Changing a minibinder against a bacterial lipocalin-like protein

The target is a bacterial lipocalin-like domain-containing protein.

Target sequence: MAPMKETSTTPVQIIMADDIPVAHTPQGGYGTSFPPLILDTCTEPLVAGAPDLRGIWKTISATRGGETVAPDDRLMSYTERIEQCGNRIVDCGGGTIADARADGTAENGVSDVSVFDYKTPINVRASYEDGAFVLRPVGLEAFEVVRTLDADGHMVWTRPDMGGIRVVLERVSEPQ

Starting binder sequence: SRSKRILKEVDEVLEEAPEDISSKELAKKLIKVFRSYGVDDEQIRQFLKFLAANSLSDKLGRMDGKPLF

Here is the predicted structure of the unmutated complex.
Amino acid sequence: MAPMKETSTTPVQIIMADDIPVAHTPQGGYGTSFPPLILDTCTEPLVAGAPDLRGIWKTISATRGGETVAPDDRLMSYTERIEQCGNRIVDCGGGTIADARADGTAENGVSDVSVFDYKTPINVRASYEDGAFVLRPVGLEAFEVVRTLDADGHMVWTRPDMGGIRVVLERVSEPQ
Amino acid sequence: SRSKRILKEVDEVLEEAPEDISSKELAKKLIKVFRSYGVDDEQIRQFLKFLAANSLSDKLGRMDGKPLF
Repeated sequence: MAPMKETSTTPVQIIMADDIPVAHTPQGGYGTSFPPLILDTCTEPLVAGAPDLRGIWKTISATRGGETVAPDDRLMSYTERIEQCGNRIVDCGGGTIADARADGTAENGVSDVSVFDYKTPINVRASYEDGAFVLRPVGLEAFEVVRTLDADGHMVWTRPDMGGIRVVLERVSEPQ
Repeated sequence: SRSKRILKEVDEVLEEAPEDISSKELAKKLIKVFRSYGVDDEQIRQFLKFLAANSLSDKLGRMDGKPLF
């Protein structure tokens, strides 16, 4: 059962990240269940230097300004699904779809709507920097939203400046 | 950079604001900061909603669901 070159007679269909159209948040958001997978047909390997954040993630602890949040804080019920393929990343959370190439450019960043109201446009650069996935709003780039993997395999979501939020999430499944 | 100075002033507004500040009063203060740096109103709306959605404080987190200006 050795692997063979499959490109000559009956090639396996290879779907690159760039072949898949950009997904956008539906009007009013996607509701309470994740939408169908966006990148499930993509076979491109994860780009070197990117953290492997693929999964469905659920908050296990959070702080605001260094203080542990109450059990009924919205952060404690937060979940997100991350898909990655090549340099493409699709992050579904809070009813929005953030779909980008993580190359640091505005052109290939998120161009969608705010999770705040599902109407106000947002434009956000996405990049992989020093083993982290980083989001920076176009025009306010000193604002960083940072996602990393820690040694326990948890995703840590932080805003490192301004006494911000720290959220620790556990992977509960592969993306589905 | 301009964005660093803006965020420093935003942080100062958040720090100095009363814990029970209304979302409308907080938005007014933050709009003044952005306008002082020449940010236009459409971009201010984007920044305010981005900051609220990625909440750096409980005060910002309460700016949910309504037009702020």

All structures and binding effects here are computed predictions, not measurements.

1. The first candidate has tyrosine in place of binder Arg2, which grazes target Gly139, and methionine in place of Leu7, which rests against target Leu140, Ala142, Phe143 and Met162. It is expected to be a much weaker binder, so the starting design remains the current lead. No reliable complex emerges; that hydrophobic patch may need leucine's branched shape.

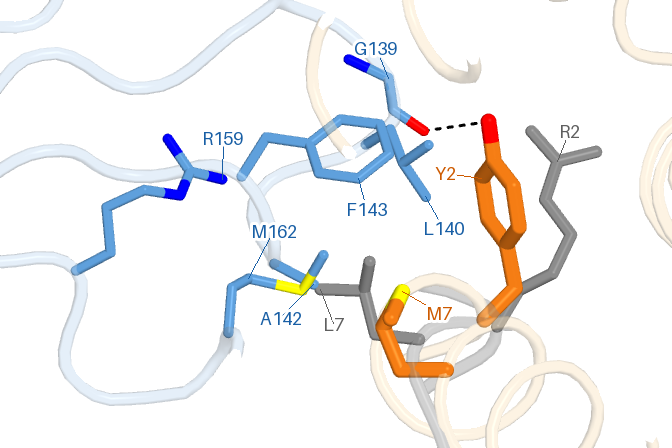
Tyr2 and Met7 near target Gly139, Leu140 and Phe143, with old side chains gray, new ones orange and target residues blue. The close-ups each come from a single predicted structure, whose polar contacts are dashed; some don't hold up in repeat predictions, and the text doesn't count them.

2. Histidine goes in place of Ser3, which touches target Leu140 and hydrogen-bonds to the Ala142 backbone, and leucine in place of Ala52, which meets target Phe116. The pair is predicted to diminish binding sharply and is dropped. The binder cannot be placed confidently, perhaps because one or both sites lack room.

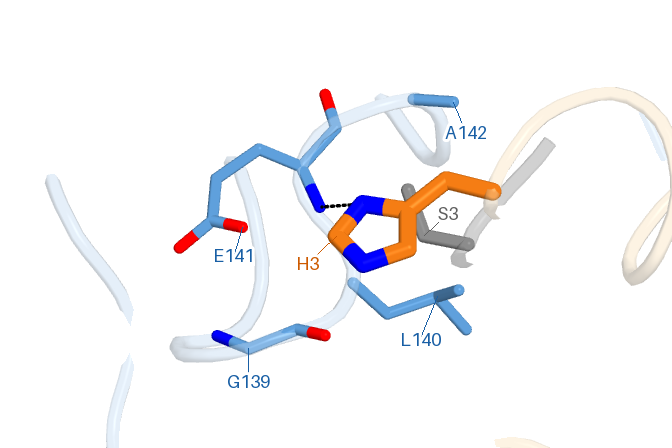
Histidine in place of Ser3, near target Leu140 and Ala142.

3. This candidate puts phenylalanine in place of both Leu56, a loop residue against target Phe143, Arg159 and Met162, and Met63, which brushes target Phe116. Predicted binding is about unchanged, and neither is kept. Phe56 reaches target Leu75, Trp157 and Ile165, while Phe63 meets target Phe116. Losses elsewhere, including binder Leu7's contact with target Met162, may offset these gains.

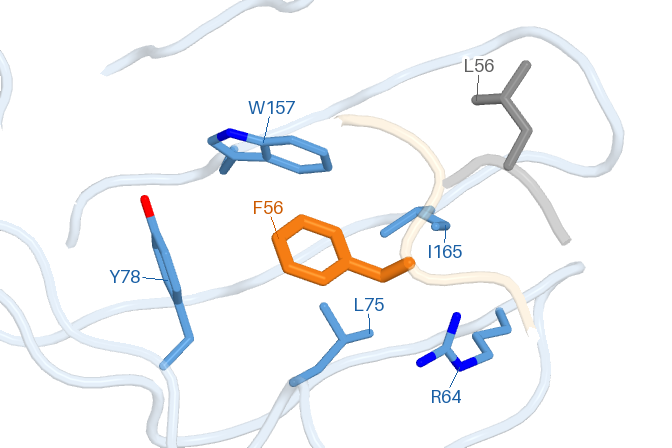
Phenylalanine in place of Leu56, near target Leu75, Trp157 and Ile165.

4. Next come tryptophan in place of Asp11, which contacts target Met162, and glutamine in place of Gly65, which skims target Phe116. The changes are predicted to be harmless but no help, and are left behind. Trp11 keeps the same partner and Gln65 reaches target Arg74, but binder Leu7, Val10 and Leu56 all lose target Met162, suggesting an even trade.

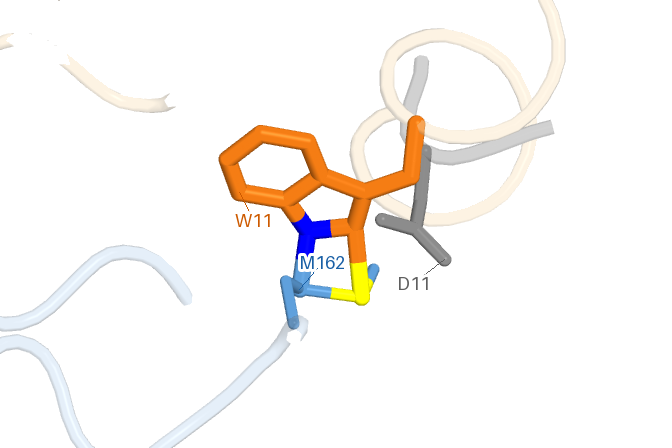
Tryptophan in place of Asp11, beside target Met162.

5. The binder's first helix takes lysine in place of Ile6, which lies against target Leu140, and glutamate in place of Leu14, which just reaches target Met162. This is predicted to be very harmful, and the current lead stands. No dependable pose forms; charges probably suit these greasy neighbors poorly.

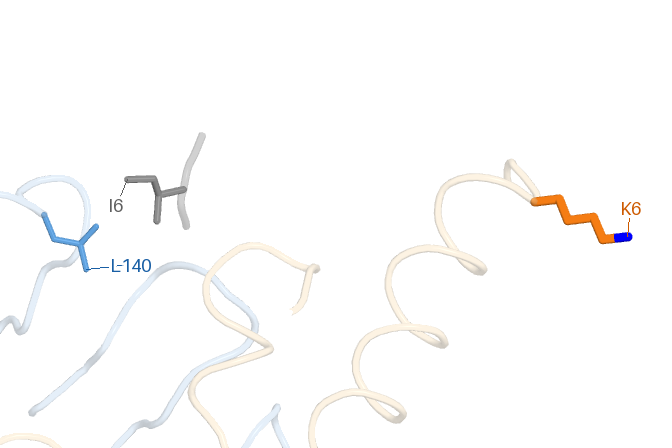
Lysine in place of Ile6, overlaid on the earlier pose beside target Leu140.

6. Phenylalanine goes in place of Asp11, against target Met162, and proline in place of Ala53, in faint contact with target Val115 and Phe116. A far weaker binder is expected, so both are discarded. There is no trustworthy complex to inspect, but proline, lacking a backbone hydrogen-bond donor, may disrupt the third helix.

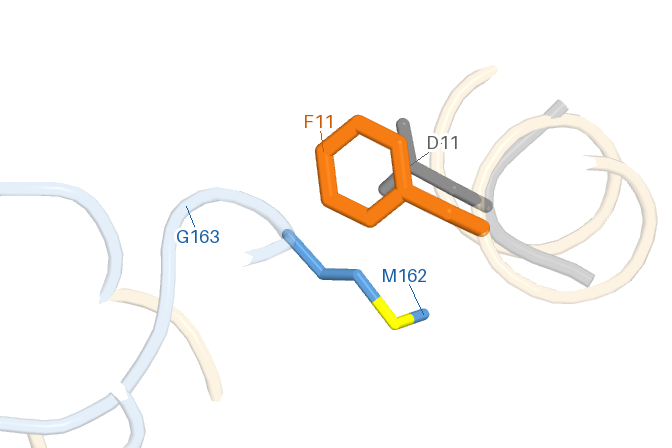
Phenylalanine in place of Asp11, overlaid on the earlier pose near target Met162 and Gly163.

7. This candidate carries tyrosine in place of Phe47, which covers target Gly139 and Leu140, and glutamine in place of Asp58, which grazes target Arg64. It is predicted to diminish binding and is set aside. Tyr47 adds hydrogen bonds to the target backbone at Val138 and Gly139, Gln58 has no lasting partner, and binder Leu56 loses target Met162. The new bonds may not repay the cost of stripping water from the hydroxyl.

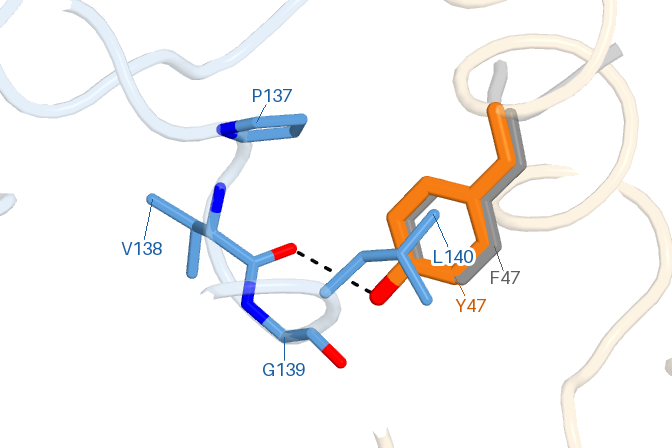
Tyrosine in place of Phe47, near target Val138, Gly139 and Leu140.

8. Methionine comes in place of Leu56, which touches target Phe143, Arg159 and Met162, and leucine in place of Met63, at the edge of target Phe116. Binding is expected to stay much the same, so the current lead holds. Met56 moves to target Gly164 and Ile165 and Leu63 makes no stable contact, apparently relocating the packing without improving it.

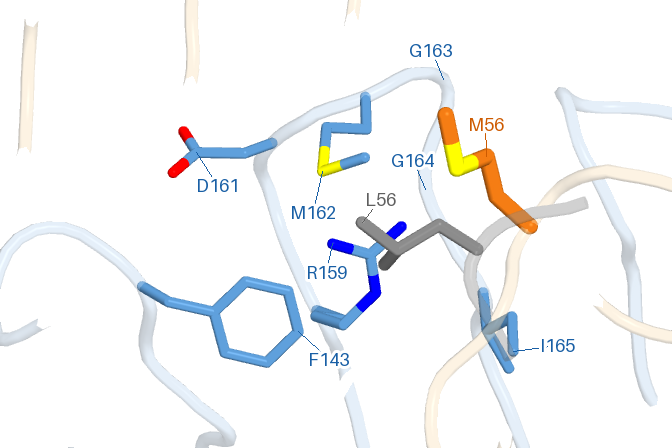
Methionine in place of Leu56, near target Met162, Gly164 and Ile165.

9. Phenylalanine again goes in place of Leu56, the neighbor of target Phe143, Arg159 and Met162, now with tyrosine in place of Phe69, which has no steady partner. The pair is predicted to boost binding, and this candidate becomes the current lead. Phe56 settles against target Leu75, Tyr78 and Trp157, and the backbones of binder Ser55 and Phe56 hydrogen-bond to target Arg64. Tyr69 stays free. Aromatic packing plausibly helps, but candidate 3 also had Phe56, so the accompanying change seems to matter.

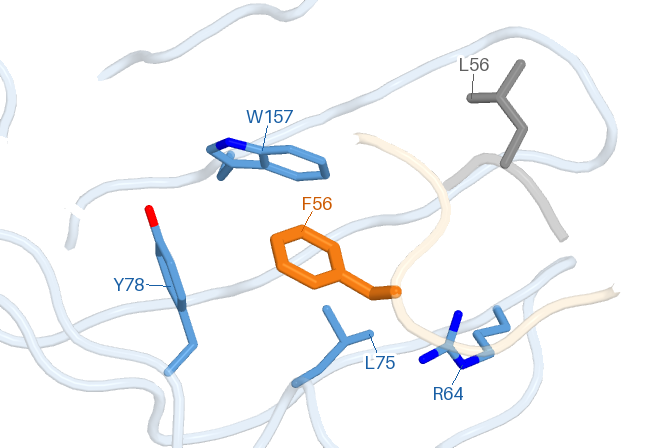
Phenylalanine in place of Leu56, near target Arg64, Leu75, Tyr78 and Trp157.

10. The changes are valine in place of Phe47, over target Gly139 and Leu140, and proline in place of Ser55, whose backbone bonds to target Arg64. They are predicted to be harmful and are not kept. Val47 retains only target Leu140, while Pro55 touches target Tyr78 without the hydrogen bond. Either loss could be responsible.

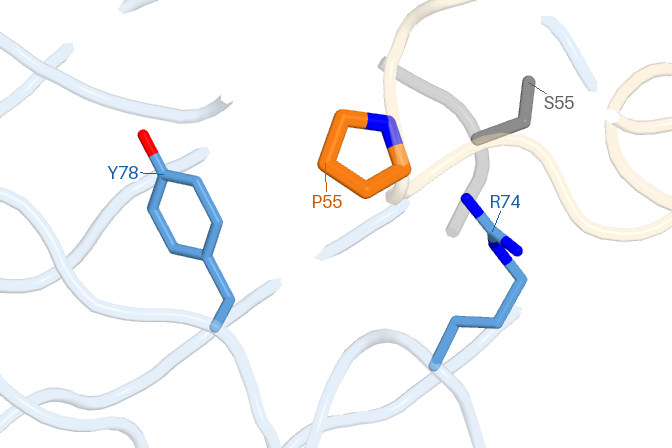
Proline in place of Ser55, near target Arg74 and Tyr78.

11. Phenylalanine appears in place of Ser3, which contacts target Leu140 and the Ala142 backbone, and threonine in place of Gln46, which leans on target Pro121. The candidate is expected to be a much weaker binder and is dropped. As with histidine at position 3, no convincing pose results, suggesting that a ring cannot replace serine's compact hydrogen bond.

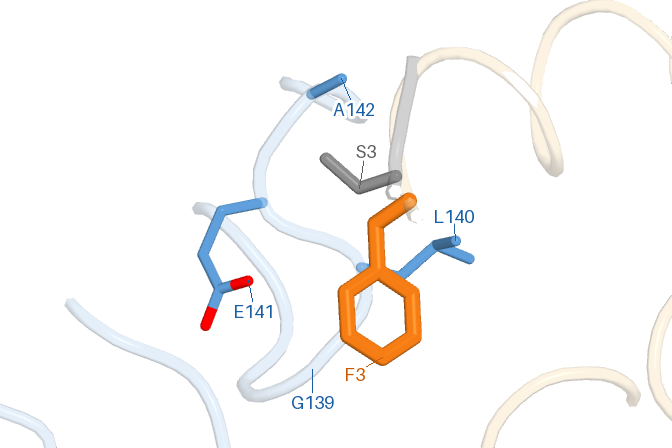
Phenylalanine in place of Ser3, overlaid on the earlier pose near target Leu140 and Ala142.

12. Isoleucine goes in place of Asp11, now only brushing target Met162 and Gly163, and asparagine in place of Ala52, against target Phe116. Together they are predicted to diminish binding, leaving the current lead intact. Ile11 engages target Met162, but Asn52 scarcely reaches target Phe116 and the binder shifts. That ring may favor a small nonpolar neighbor.

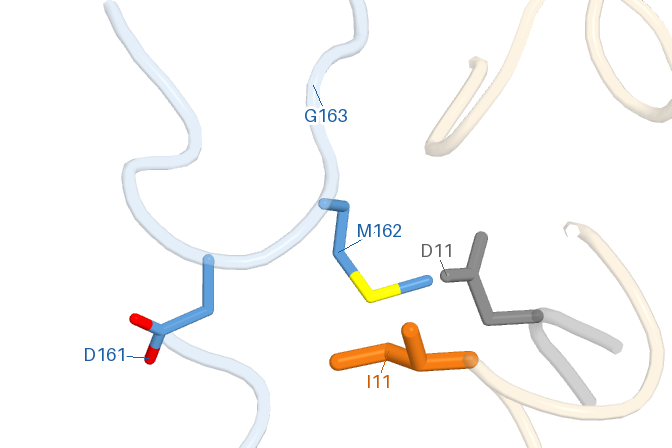
Isoleucine in place of Asp11, near target Met162 and Gly163.

13. This candidate has proline in place of Asp11, loosely beside target Met162 and Gly163, and aspartate in place of Phe47, on target Gly139 and Leu140. A weaker binder is expected, and neither change survives. Pro11 touches target Met162, while Asp47 keeps only target Leu140. A strained first helix or a charge against leucine could explain the decline.

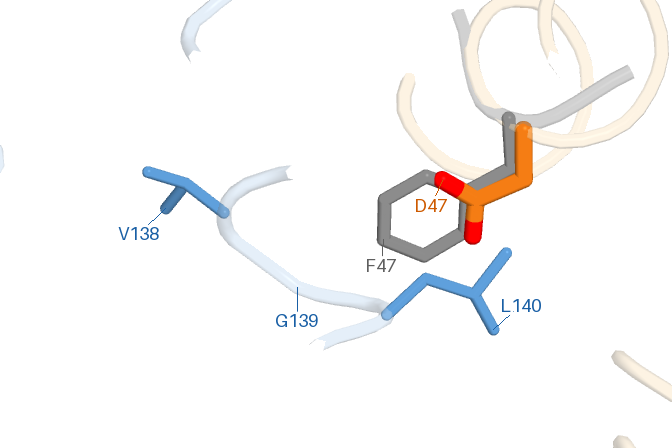
Aspartate in place of Phe47, near target Gly139 and Leu140.

14. Lysine returns in place of Ile6, against target Leu140, with tryptophan in place of Ala53, which skims target Ser114, Val115 and Phe116. The combination is predicted to be very harmful and is discarded. Both Lys6 candidates lack a reliable pose, casting suspicion on the charge, though tryptophan may also crowd the target loop.

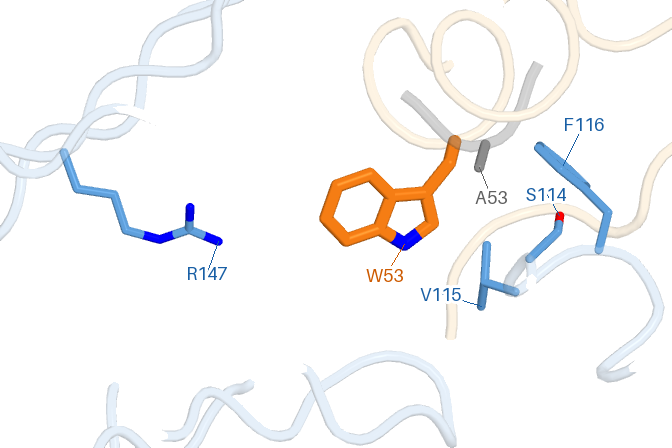
Tryptophan in place of Ala53, overlaid on the earlier pose near target Ser114, Val115 and Phe116.

15. The third helix receives histidine in place of Phe47, on target Gly139 and Leu140, and valine in place of Lys49, which touches target Phe116 and Thr120 and forms a salt bridge with Asp117. These changes are predicted to be helpful, and both enter the current lead. His47 preserves the ring's contacts, while Val49 gives up the salt bridge and nestles against target Ser114, Phe116 and Thr120. Binder Gln43 also gains a hydrogen bond to the target's Val138 backbone. Compact packing may outweigh an exposed charge pair, though neither change is tested alone.

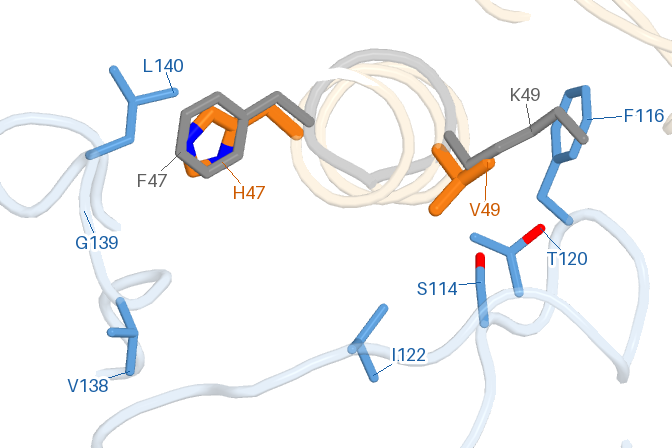
His47 and Val49 near target Phe116, Thr120, Gly139 and Leu140.

16. Glycine goes in place of Ser55, now hydrogen-bonded to target Arg159, and leucine in place of Phe56, which lies against target Leu75, Tyr78 and Trp157. This is predicted to diminish binding, so the current lead stays. Gly55 hardly touches target Arg159, and Leu56 meets only target Met162. Lost aromatic packing or a floppier loop may be the cause.

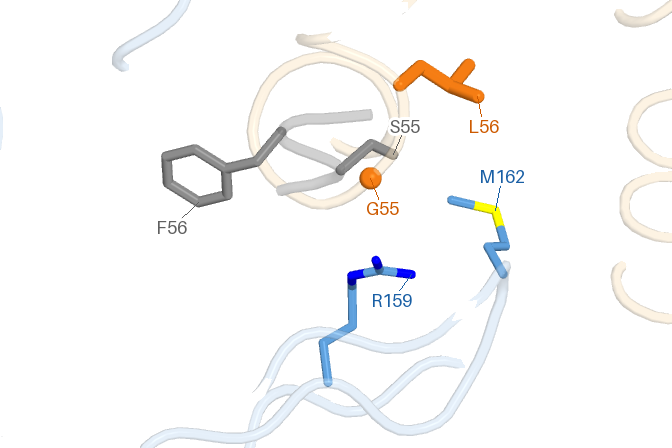
Gly55 and Leu56 near target Arg159 and Met162.

17. The candidate has glutamate in place of Leu51, which sits against target Phe143 and Met162, and aspartate in place of Gly65, which grazes target Phe116. It is expected to be a far weaker binder and is rejected. Glu51 forms a salt bridge with target Arg159 but lies near the negative Asp161, and Asp65 finds no steady partner. Repulsion and a charge in the hydrophobic patch probably outweigh the bridge.

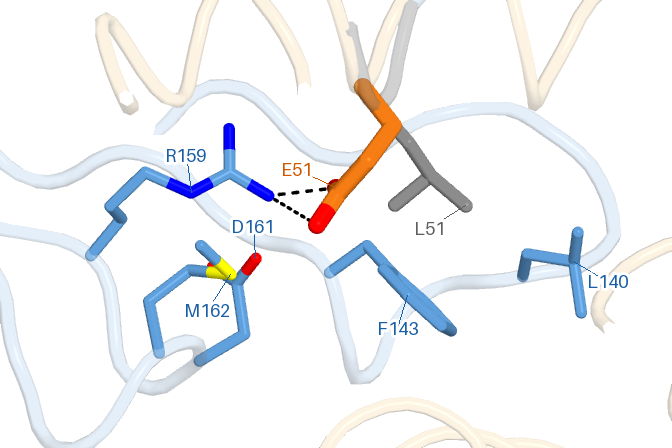
Glutamate in place of Leu51, near target Phe143, Arg159 and Asp161.

18. Arginine goes in place of Gln46, which touches target Pro121 and hydrogen-bonds to Asn123, and leucine in place of Phe50, against target Val124, Pro137 and Phe143. The pair is predicted to boost binding and is kept. Arg46 lies along target Thr120 and Pro121, Leu50 retains target Pro137 and Phe143, and binder Asn54 regains a backbone hydrogen bond to target Arg159. The smaller leucine may let the helix seat better, but the two effects cannot be separated.

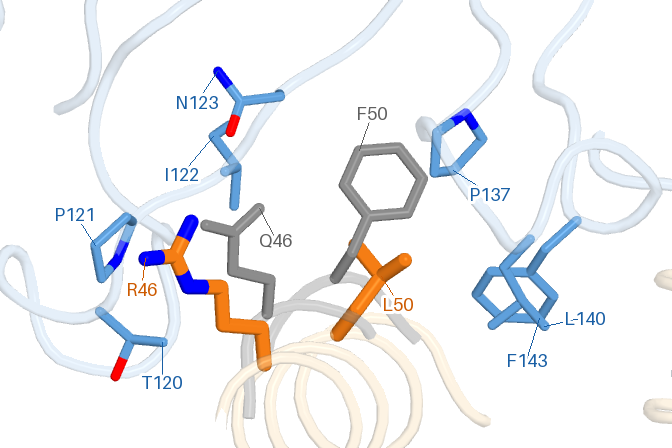
Arg46 and Leu50 near target Thr120, Pro121, Pro137 and Phe143.

Candidate 18 is the best overall and is expected to be a far stronger binder than the starting design, with a confidently modelled interface. It carries Arg46, His47, Val49, Leu50, Phe56 and Tyr69.

Final binder sequence: SRSKRILKEVDEVLEEAPEDISSKELAKKLIKVFRSYGVDDEQIRRHLVLLAANSFSDKLGRMDGKPLY

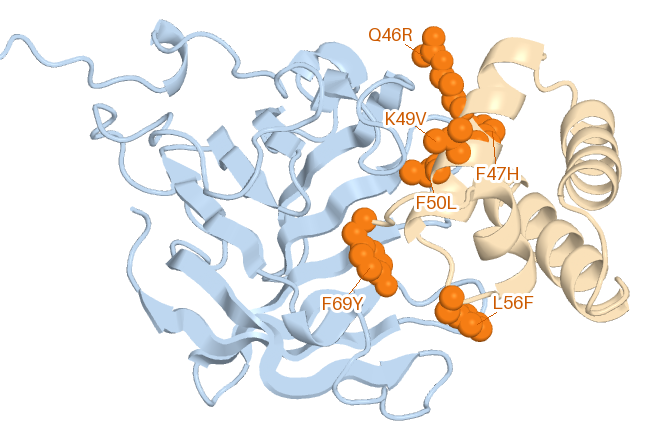
The final complex, with the target pale blue, the binder pale orange and changed side chains as orange spheres.

The predictions favor nonpolar coverage of target Leu140, Phe143 and Met162, supplied by binder Ile6, Leu7, Val10, Leu50 and Leu51. Around target Phe116 they favor compact side chains, namely binder Val49, Ala52 and Ala53. Elsewhere on the binder, they prefer a small hydrogen-bonding serine at position 3, a long arginine at 46 paired with Leu50, and histidine or phenylalanine at 47. Phenylalanine also appears to suit position 56, although its partners vary, ending as target Arg64, Met162, Gly163 and Ile165.

Because the changes come in pairs, the warnings are inferences. The predictions disfavor rings at binder position 3, charges at 6, 47 or 51, larger residues at 52 or 53, proline within helices, and giving up Ser55. An added hydrogen bond or salt bridge is no assurance of stronger predicted binding when hydrophobic packing is lost along with it.